The target is a PilZ domain-containing protein from Mesorhizobium: MDPSGPRKERRLHAREIVLKEATITTEDAEIGCSVRNQHENGAELRVAAGVKIPDRFVLHIQADGATYRAVVRWRRSERLGVQLYGGSPDI

The starting nanobody, numbered sequentially along its chain, is: QVQLQESGGGLVQAGGSLRLSCTTSGFTSLLGADSWFRQAPGEEREFVGAISYIRGLTDYADSVKGRFTISRDNAKNTFYLQMNSLKTEDTAVYYCAKSWAFIRNMRDSLAAYWGQGTQVTVSS

Backbone model:
């Protein structure tokens, strides 16, 4: 098996485009967002324009019943790529 | 299909009190804030106050701080603005809104859904 290309199961499960409701919480803000591309160690978020998001925050993802610590890795327009830490309260 | 409706507006004498209610209906997926704004004739709409969904944080415009209090009753899908020590400069149309975010210095551009407004008139 070619480990890079034909691993369809890994590509199908490792990174899917999803649309989940979530909330970013910081010291003095709560910001609604959507989770667009979640995998085990990270996610892509979309946030409302004109809202400043710090590099580190807490992320509440309702569908997961989970809370994560998040670190921004990149920003583009209304999208954030974040690395997620913690989260798995339903285990 | 989210709808917001204000009630409780009216005429009150300066120094008086009034409580506004905002009843919400329909399914909502907003995870930010319940908020109040107001607009006097010839003026831009200004922020009055907001309460956050997760932690119940509150923030108020400096002009109303200490006099106005926001509260929420999730069981009734209603949030409130208690207005005490009213002044003539509080005269405005008051709007409730559901906003994508709770931040300091809320802007009306963050509101996703608006009520139709209720008139508050404070006479001297």
């Amino acid at each position: 098996m070619d480990p890079s290309g034909p691993r369809k199961e890994r590509r199908l499960h490792a990174r899917e485009i999803v649309l989940k409701e979530a909330t970013i919480t910081t010291e003095d803000a709560e910001i609604g967002c959507s989770v667009r591309n979640q995998h085990e160690n990270g996610a892509e978020l979309r946030v409302a324009a004109g809202v400043k998001i710090p590099d580190r925050f807490v992320l509440h993802i309702q569908a997961d019943g989970a809370t994560y610590r998040a670190v921004v890795r990149w920003r583009r327009s209304e999208r954030l790529g974040v690395q997620l830490y913690g989260g798995s309260p339903d285990i | 299909q989210v709808q917001l409706q204000e009630s409780g507006g009216g005429l009150v004498q300066a120094g008086g009190s009034l409580r506004l209610s905002c009843t919400t209906s329909g399914f909502t997926s907003l995870l930010g804030a319940d908020s109040w704004f107001r607009q006097a004739p010839g003026e831009e709409r200004e922020f009055v106050g907001a309460i956050s969904y997760i932690r119940g944080l509150t923030d108020y415009a400096d002009s109303v701080k200490g006099r106005f209090t926001i509260s929420r009753d999730n069981a009734k899908n209603t949030f409130y603005l208690q207005m005490n020590s009213l002044k003539t400069e509080d005269t405005a149309v008051y709007y409730c809104a559901k906003s994508w975010a709770f931040i300091r210095n809320m802007r009306d551009s963050l509101a996703a859904y608006w009520g139709q407004g209720t008139q508050v008139t404070v006479s001297s």

Every structure and binding outcome here is a prediction from modeled complexes, not a measurement.

The first step changes the binder's arginine 55 to isoleucine in CDR2 and isoleucine 103 to threonine in CDR3. Predicted binding goes down. Arg55 forms a salt bridge with the target's Glu30 and hydrogen bonds to its backbone at Thr26 and Ala29. Isoleucine still rests against target Thr25, but its nonpolar side chain cannot replace those bonds. Position 103 only grazes the target either way, so losing the arginine is the likelier cause. The starting design remains the incumbent, the best so far.

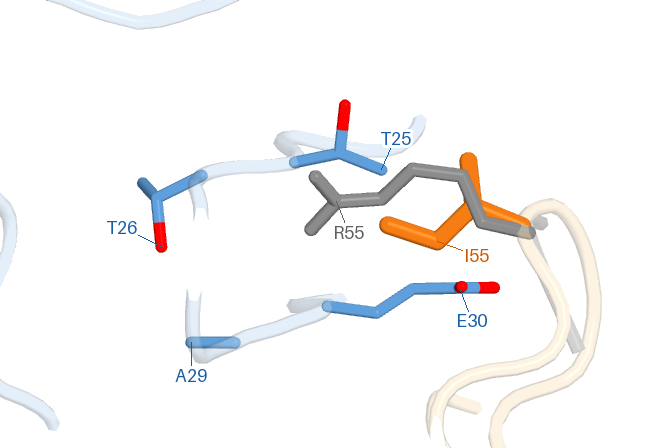
Arginine 55 to isoleucine, with the old side chain in gray overlaid on the new pose, the new one in orange, and target Thr25, Thr26, Ala29 and Glu30 in blue. Throughout, dashed lines are the polar contacts of just the one model drawn; the description keeps to bonds found in a majority of the models.

Next come leucine 31 to isoleucine in the binder's CDR1 and isoleucine 103 to phenylalanine. The prediction suggests better binding. Where Ile103 made only glancing contact, the larger ring settles against target Ala29, Ile31 and Val51, a hydrophobic patch that plausibly accounts for the gain. CDR1 may contribute too: position 31 loses a backbone hydrogen bond to target Gly32, but neighboring Leu30 gains packing against target Cys33, Ser34 and Arg46. Both changes carry forward.

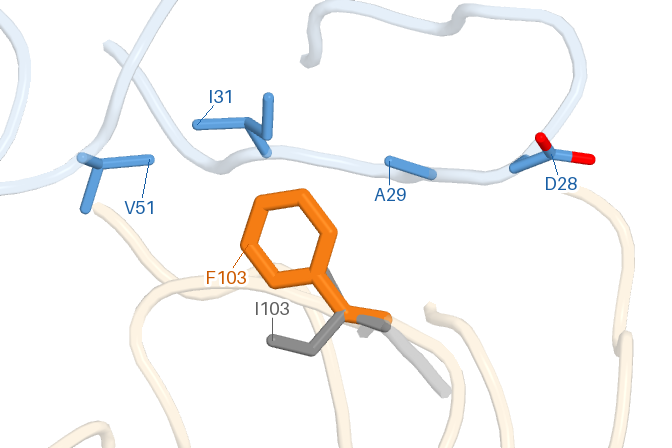
Isoleucine 103 to phenylalanine, overlaid on the new pose beside target Asp28, Ala29, Ile31 and Val51.

With the binder's serine 52 changed to glutamate in CDR2 and tyrosine 113 to arginine in CDR3, the complex is expected to form far less readily. Ser52 hydrogen bonds to target Glu30, while Tyr113 has no consistent contact. The variant cannot be placed reliably on the target, perhaps because a longer, negatively charged side chain would crowd and repel that glutamate.

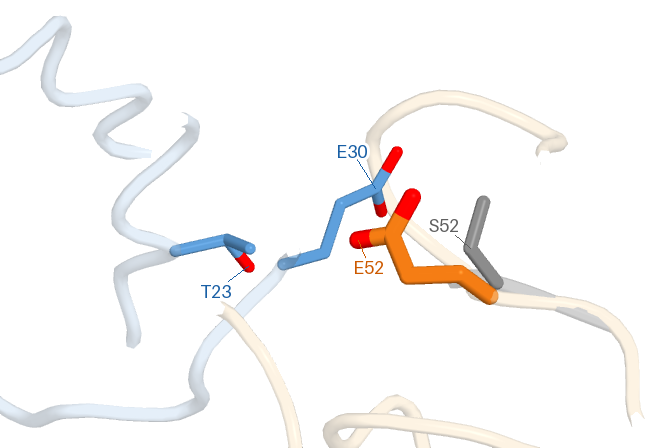
Serine 52 to glutamate, laid onto the earlier pose near target Thr23 and Glu30.

Changing phenylalanine 102 to leucine and alanine 111 to leucine, both in CDR3, gives a binder predicted to be much looser than the incumbent. Phe102 pairs its backbone with that of target Glu30, and Ala111 has no lasting contact. Leucine could in principle make the same backbone bond, so the contacts do not explain why the model finds no dependable pose.

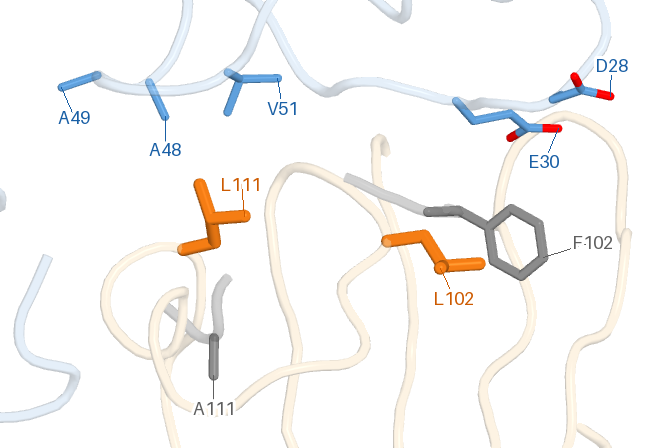
Phenylalanine 102 to leucine and alanine 111 to leucine, laid onto the earlier pose with target Asp28, Glu30, Ala48, Ala49 and Val51.

What happens with alanine 101 to isoleucine and phenylalanine 102 to tyrosine in the binder's CDR3 is that predicted binding drops. Tyr102 keeps the backbone bond to target Glu30, and Ile101 reaches target Ala29 as well as Ile31. However, the binder's Phe103 loses its packing against target Ile31 and Val51. The added bulk may be nudging that ring off its patch.

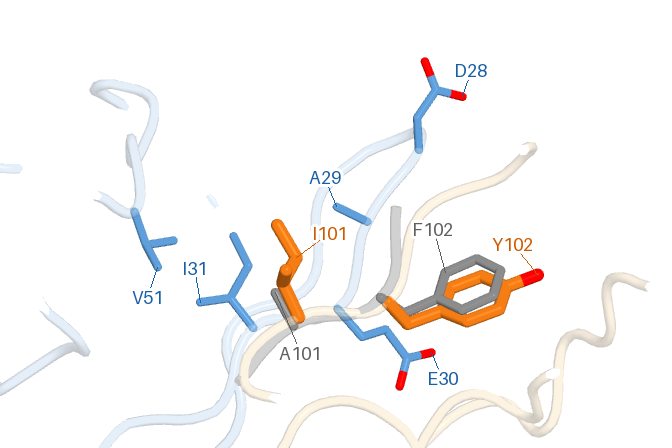
Alanine 101 to isoleucine and phenylalanine 102 to tyrosine, with target Asp28 through Ile31 and Val51.

Modeling tryptophan 100 to glycine and serine 109 to asparagine, also in CDR3, suggests far poorer binding. The binder's Gly100 retains the backbone hydrogen bond with target Gly32 but has no ring to lay against target Ala48. Binder Leu30 also loses its hold on target Ser34 and Arg46. Since position 109 makes no regular contact before or after, the missing tryptophan is the main suspect.

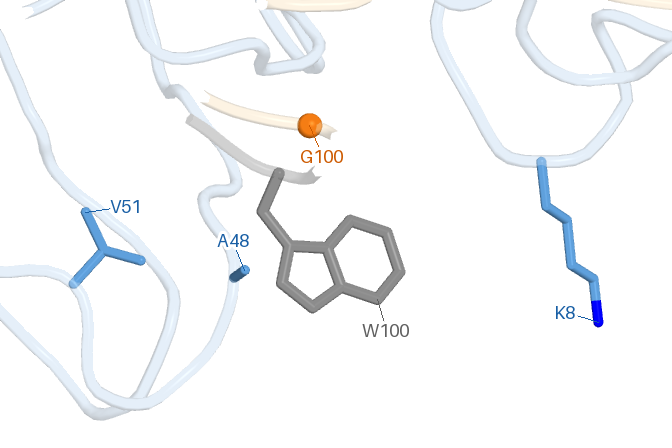
Tryptophan 100 to glycine, with target Lys8, Ala48 and Val51.

Upon changing the binder's phenylalanine 102 to leucine and tyrosine 113 to histidine, the modeled complex forms much less readily. Tyr113 has no stable contact to lose, and once again a Leu102 variant has no trustworthy placement. The repeat with a different partner points toward position 102, whose ring might help shape CDR3 for its backbone bond to target Glu30.

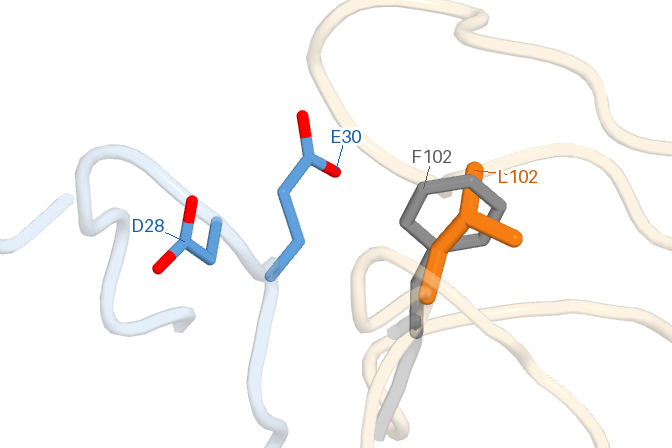
Phenylalanine 102 to leucine, near target Asp28 and Glu30.

The next step takes phenylalanine 102 to asparagine and aspartate 108 to tryptophan in CDR3. This binder is expected to hold far more loosely than the incumbent. Its Asp108 had no persistent contact, and the new pose is too uncertain to read. The result fits a preference for an aromatic ring at 102, although the bulky tryptophan could cause trouble of its own.

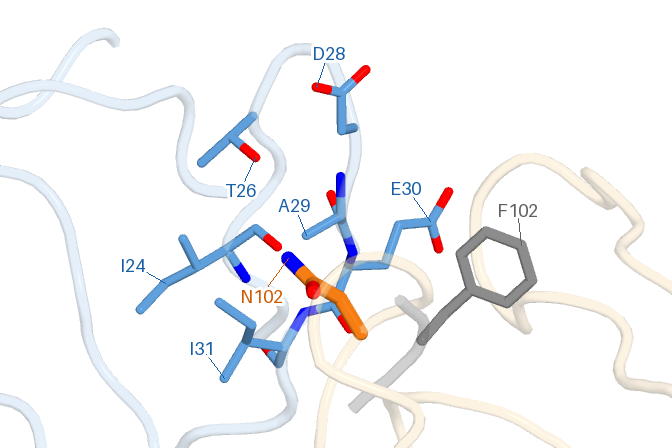
Phenylalanine 102 to asparagine, laid onto the earlier pose with target Ile24, Thr26 and Asp28 through Ile31.

With arginine 55 to tyrosine and leucine 57 to asparagine in the binder's CDR2, predicted binding falls sharply. Tyr55 lies against target Thr23, Glu30 and His60, and Asn57 adds a hydrogen bond to that glutamate. But the salt bridge is gone, the pose shifts, and binder Tyr53 loses its backbone bond to target Glu30. Two neutral side chains seem a poor substitute for the arginine's charged network.

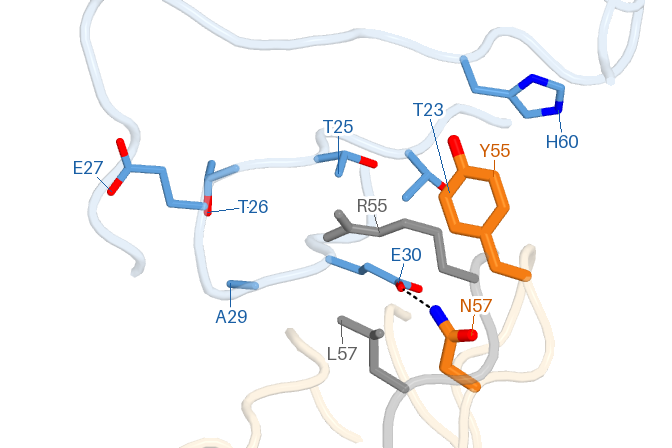
Arginine 55 to tyrosine and leucine 57 to asparagine, among target residues including Thr23, Thr25, Glu30 and His60.

For the binder's leucine 30 to tyrosine and tryptophan 100 to tyrosine, the prediction suggests roughly unchanged binding. Tyr100 preserves both the backbone bond to target Gly32 and the packing against target Ala48, so another aromatic ring appears able to do the job. Tyr30 keeps leucine's contacts, adds a hydrogen bond to target Ser34 and reaches target Val47. The extra contacts bring the pair no clear advantage, and the incumbent stays.

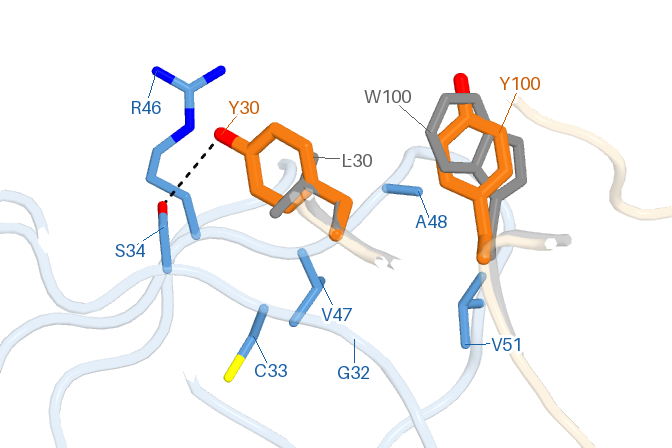
Leucine 30 to tyrosine and tryptophan 100 to tyrosine, with target Gly32 through Ser34, Arg46 through Ala48, and Val51.

When the binder's phenylalanine 103 goes to methionine and aspartate 108 to tyrosine, the complex is predicted to form less readily. Methionine only brushes the target where phenylalanine sat against its Ala29, Ile31 and Val51, and Tyr108 finds no steady partner. Together with the light contacts of isoleucine and threonine at 103, this suggests that the patch prefers a broad, rigid ring.

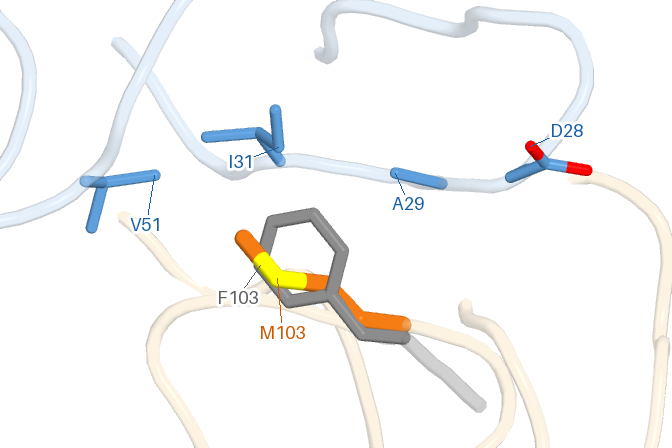
Phenylalanine 103 to methionine, beside target Asp28, Ala29, Ile31 and Val51.

Serine 52 to histidine in CDR2, with alanine 112 to tryptophan in CDR3, yields a binder computed to be far looser than the incumbent. No convincing pose emerges. Binder Ala112 has no regular contact, whereas Ser52 fits closely against target Glu30. Both larger residues tried at 52 have fared badly, which hints at limited room, though neither was tested alone.

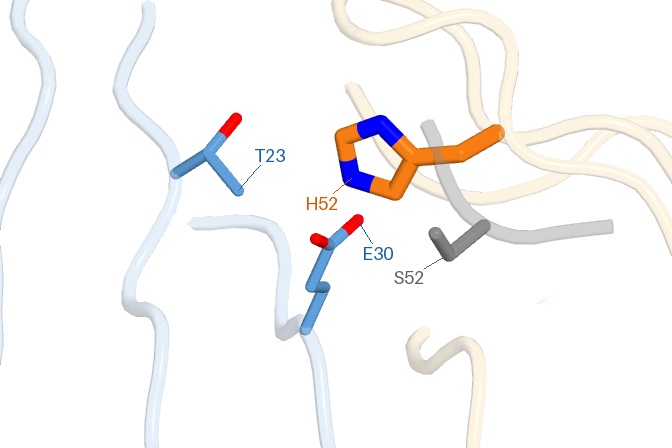
Serine 52 to histidine, near target Thr23 and Glu30.

What happens with phenylalanine 27 to leucine in CDR1 and glycine 56 to leucine in CDR2 is that predicted binding goes up. Binder position 27 gives up its packing against target Glu21, and position 56 only skims target Glu30 before and after. The contacts do not explain the improvement or show which change is responsible. Both join the incumbent.

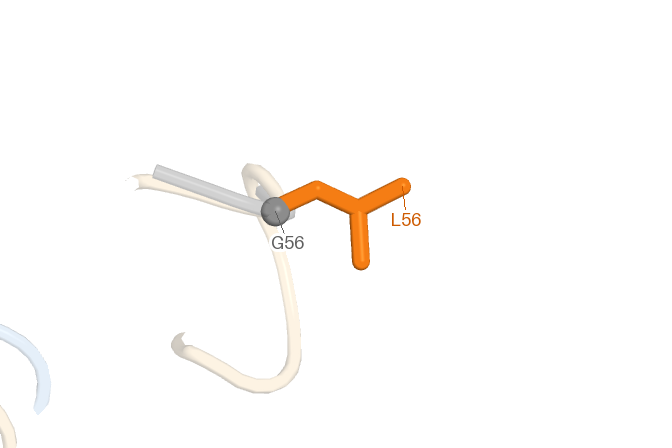
Glycine 56 to leucine, with no target residue close enough to be drawn.

Modeling the binder's tryptophan 100 to leucine and alanine 101 to glycine points to much poorer binding. In the incumbent, these residues rest against target Ala48 and Ile31, respectively, while the variant has no reliable pose. Shrinking both removes nonpolar surface, and glycine may also loosen a stretch of CDR3 whose backbone pairs with the target's strand.

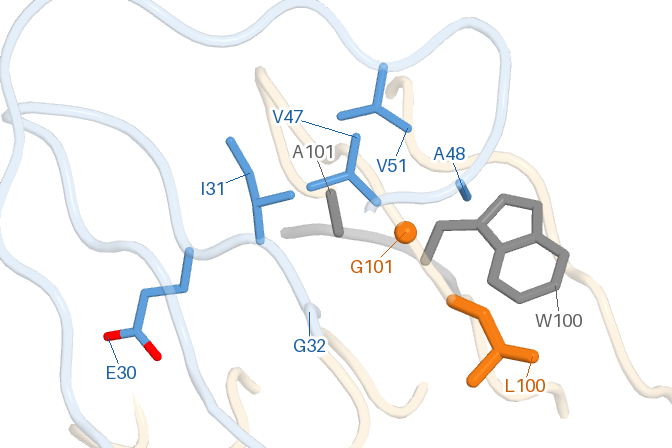
Tryptophan 100 to leucine and alanine 101 to glycine, laid onto the earlier pose with target Glu30 through Gly32, Val47, Ala48 and Val51.

Upon changing threonine 28 to histidine in CDR1 and isoleucine 54 to phenylalanine in CDR2, the modeled complex forms less readily. Binder position 28 has only faint contact with target Glu21 either way. Phe54 still meets target Thr23, Thr25 and His60 and keeps its backbone bond to target Glu30, but no longer packs against that glutamate. A compact, branched side chain may fit this spot better than a flat ring.

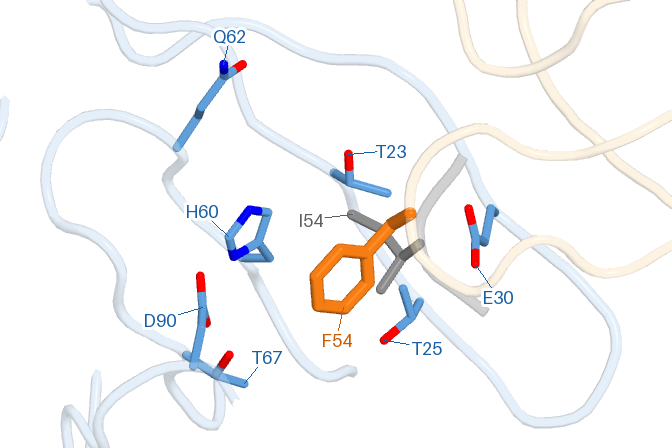
Isoleucine 54 to phenylalanine, among target residues including Thr23, Thr25, Glu30 and His60.

With leucine 30 to aspartate and glycine 32 to methionine in CDR1, the binder is predicted to be much looser than the incumbent. Leu30 packs against target Cys33, Ser34 and Arg46, while the short, charged aspartate hardly engages the surface. Met32 gains contacts along target Glu30 through Gly32, but binder Ile54 and Arg55 both lose packing against target Thr25. The methionine may be disturbing CDR2, adding to the loss at 30.

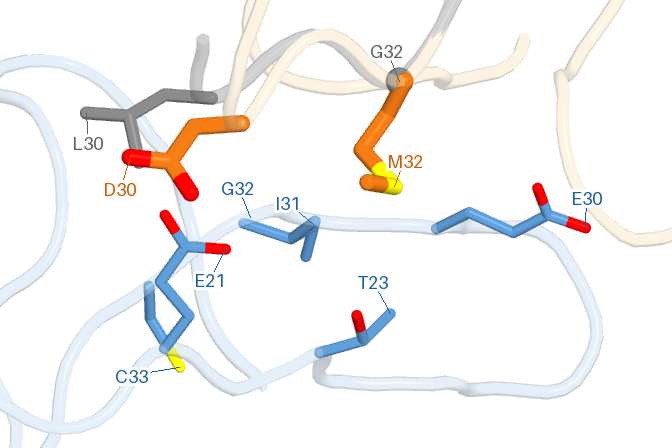
Leucine 30 to aspartate and glycine 32 to methionine, overlaid on the new pose with target Glu21, Thr23 and Glu30 through Cys33.

Another step changes the binder's isoleucine 31 to glutamine and arginine 55 to tyrosine, and predicted binding drops steeply. The model cannot settle on a placement. Binder Ile31 only grazes target Gly32, so the more obvious loss is the arginine's salt bridge to target Glu30 and its nearby hydrogen bonds. That reading fits both earlier replacements of Arg55.

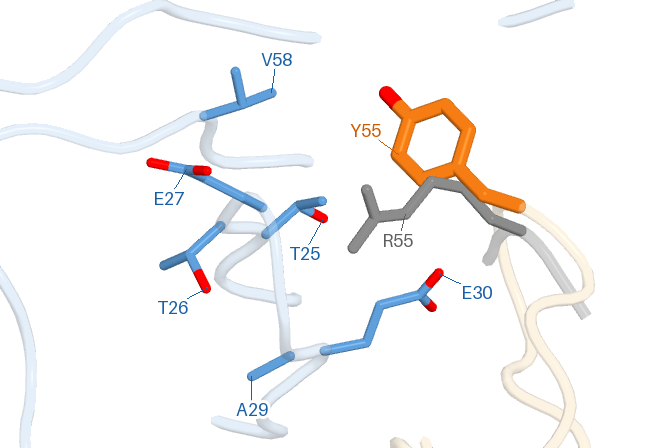
Arginine 55 to tyrosine, with target Thr25, Thr26, Glu27, Ala29, Glu30 and Val58.

For the binder's leucine 30 to arginine and tryptophan 100 to threonine, the prediction suggests far poorer binding. The two positions keep their backbone hydrogen bonds, to target Glu21 and Gly32, but lose their packing against target Cys33, Ser34, Arg46 and Ala48. Binder Arg104 gains a backbone bond with target Asp28. Backbone bonding apparently cannot make up for the lost side-chain packing.

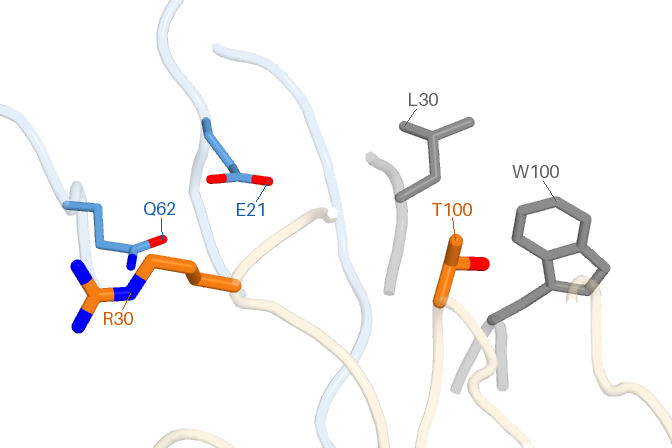
Leucine 30 to arginine and tryptophan 100 to threonine, overlaid on the new pose with target Glu21 and Gln62.

The best design overall carries phenylalanine 27 to leucine, leucine 31 to isoleucine, glycine 56 to leucine and isoleucine 103 to phenylalanine. It has a confidently modeled interface and is predicted to bind far better than the starting nanobody.

Its sequence is: QVQLQESGGGLVQAGGSLRLSCTTSGLTSLIGADSWFRQAPGEEREFVGAISYIRLLTDYADSVKGRFTISRDNAKNTFYLQMNSLKTEDTAVYYCAKSWAFFRNMRDSLAAYWGQGTQVTVSS

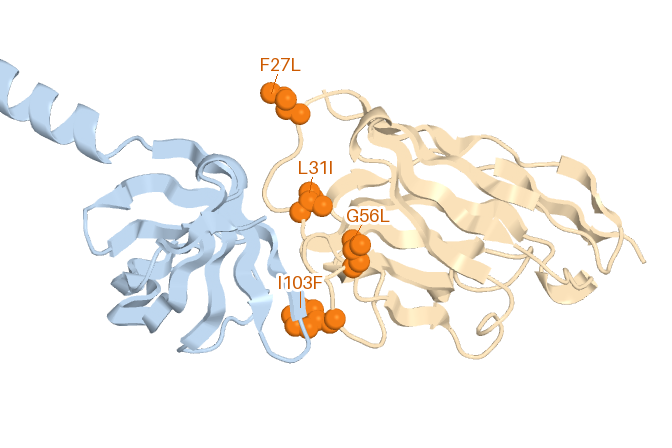
The whole final complex, with the target in pale blue, the binder in pale orange and the side chains that differ from the start as orange spheres.

The predictions favor a binder that grips the target's strand from Ala29 to Ser34, with a polar network centered on its Glu30. In CDR2, that means a small hydrogen-bonding serine at 52, a backbone bond from 53, a branched hydrophobic residue at 54 and an arginine at 55. CDR3 pairs its backbone with the same strand and does best with tryptophan or tyrosine at 100, alanine at 101 and phenylalanines at 102 and 103, while its Arg104 forms a salt bridge with target Asp28. In CDR1, position 30 suits a sizable uncharged side chain such as leucine or tyrosine.

Because every step pairs two changes, these preferences for single positions are inferences. With that caution, the predictions argue against enlarging binder position 52, removing the arginine at 55, putting a charge at 30, or giving up the aromatic rings at 100, 102 and 103.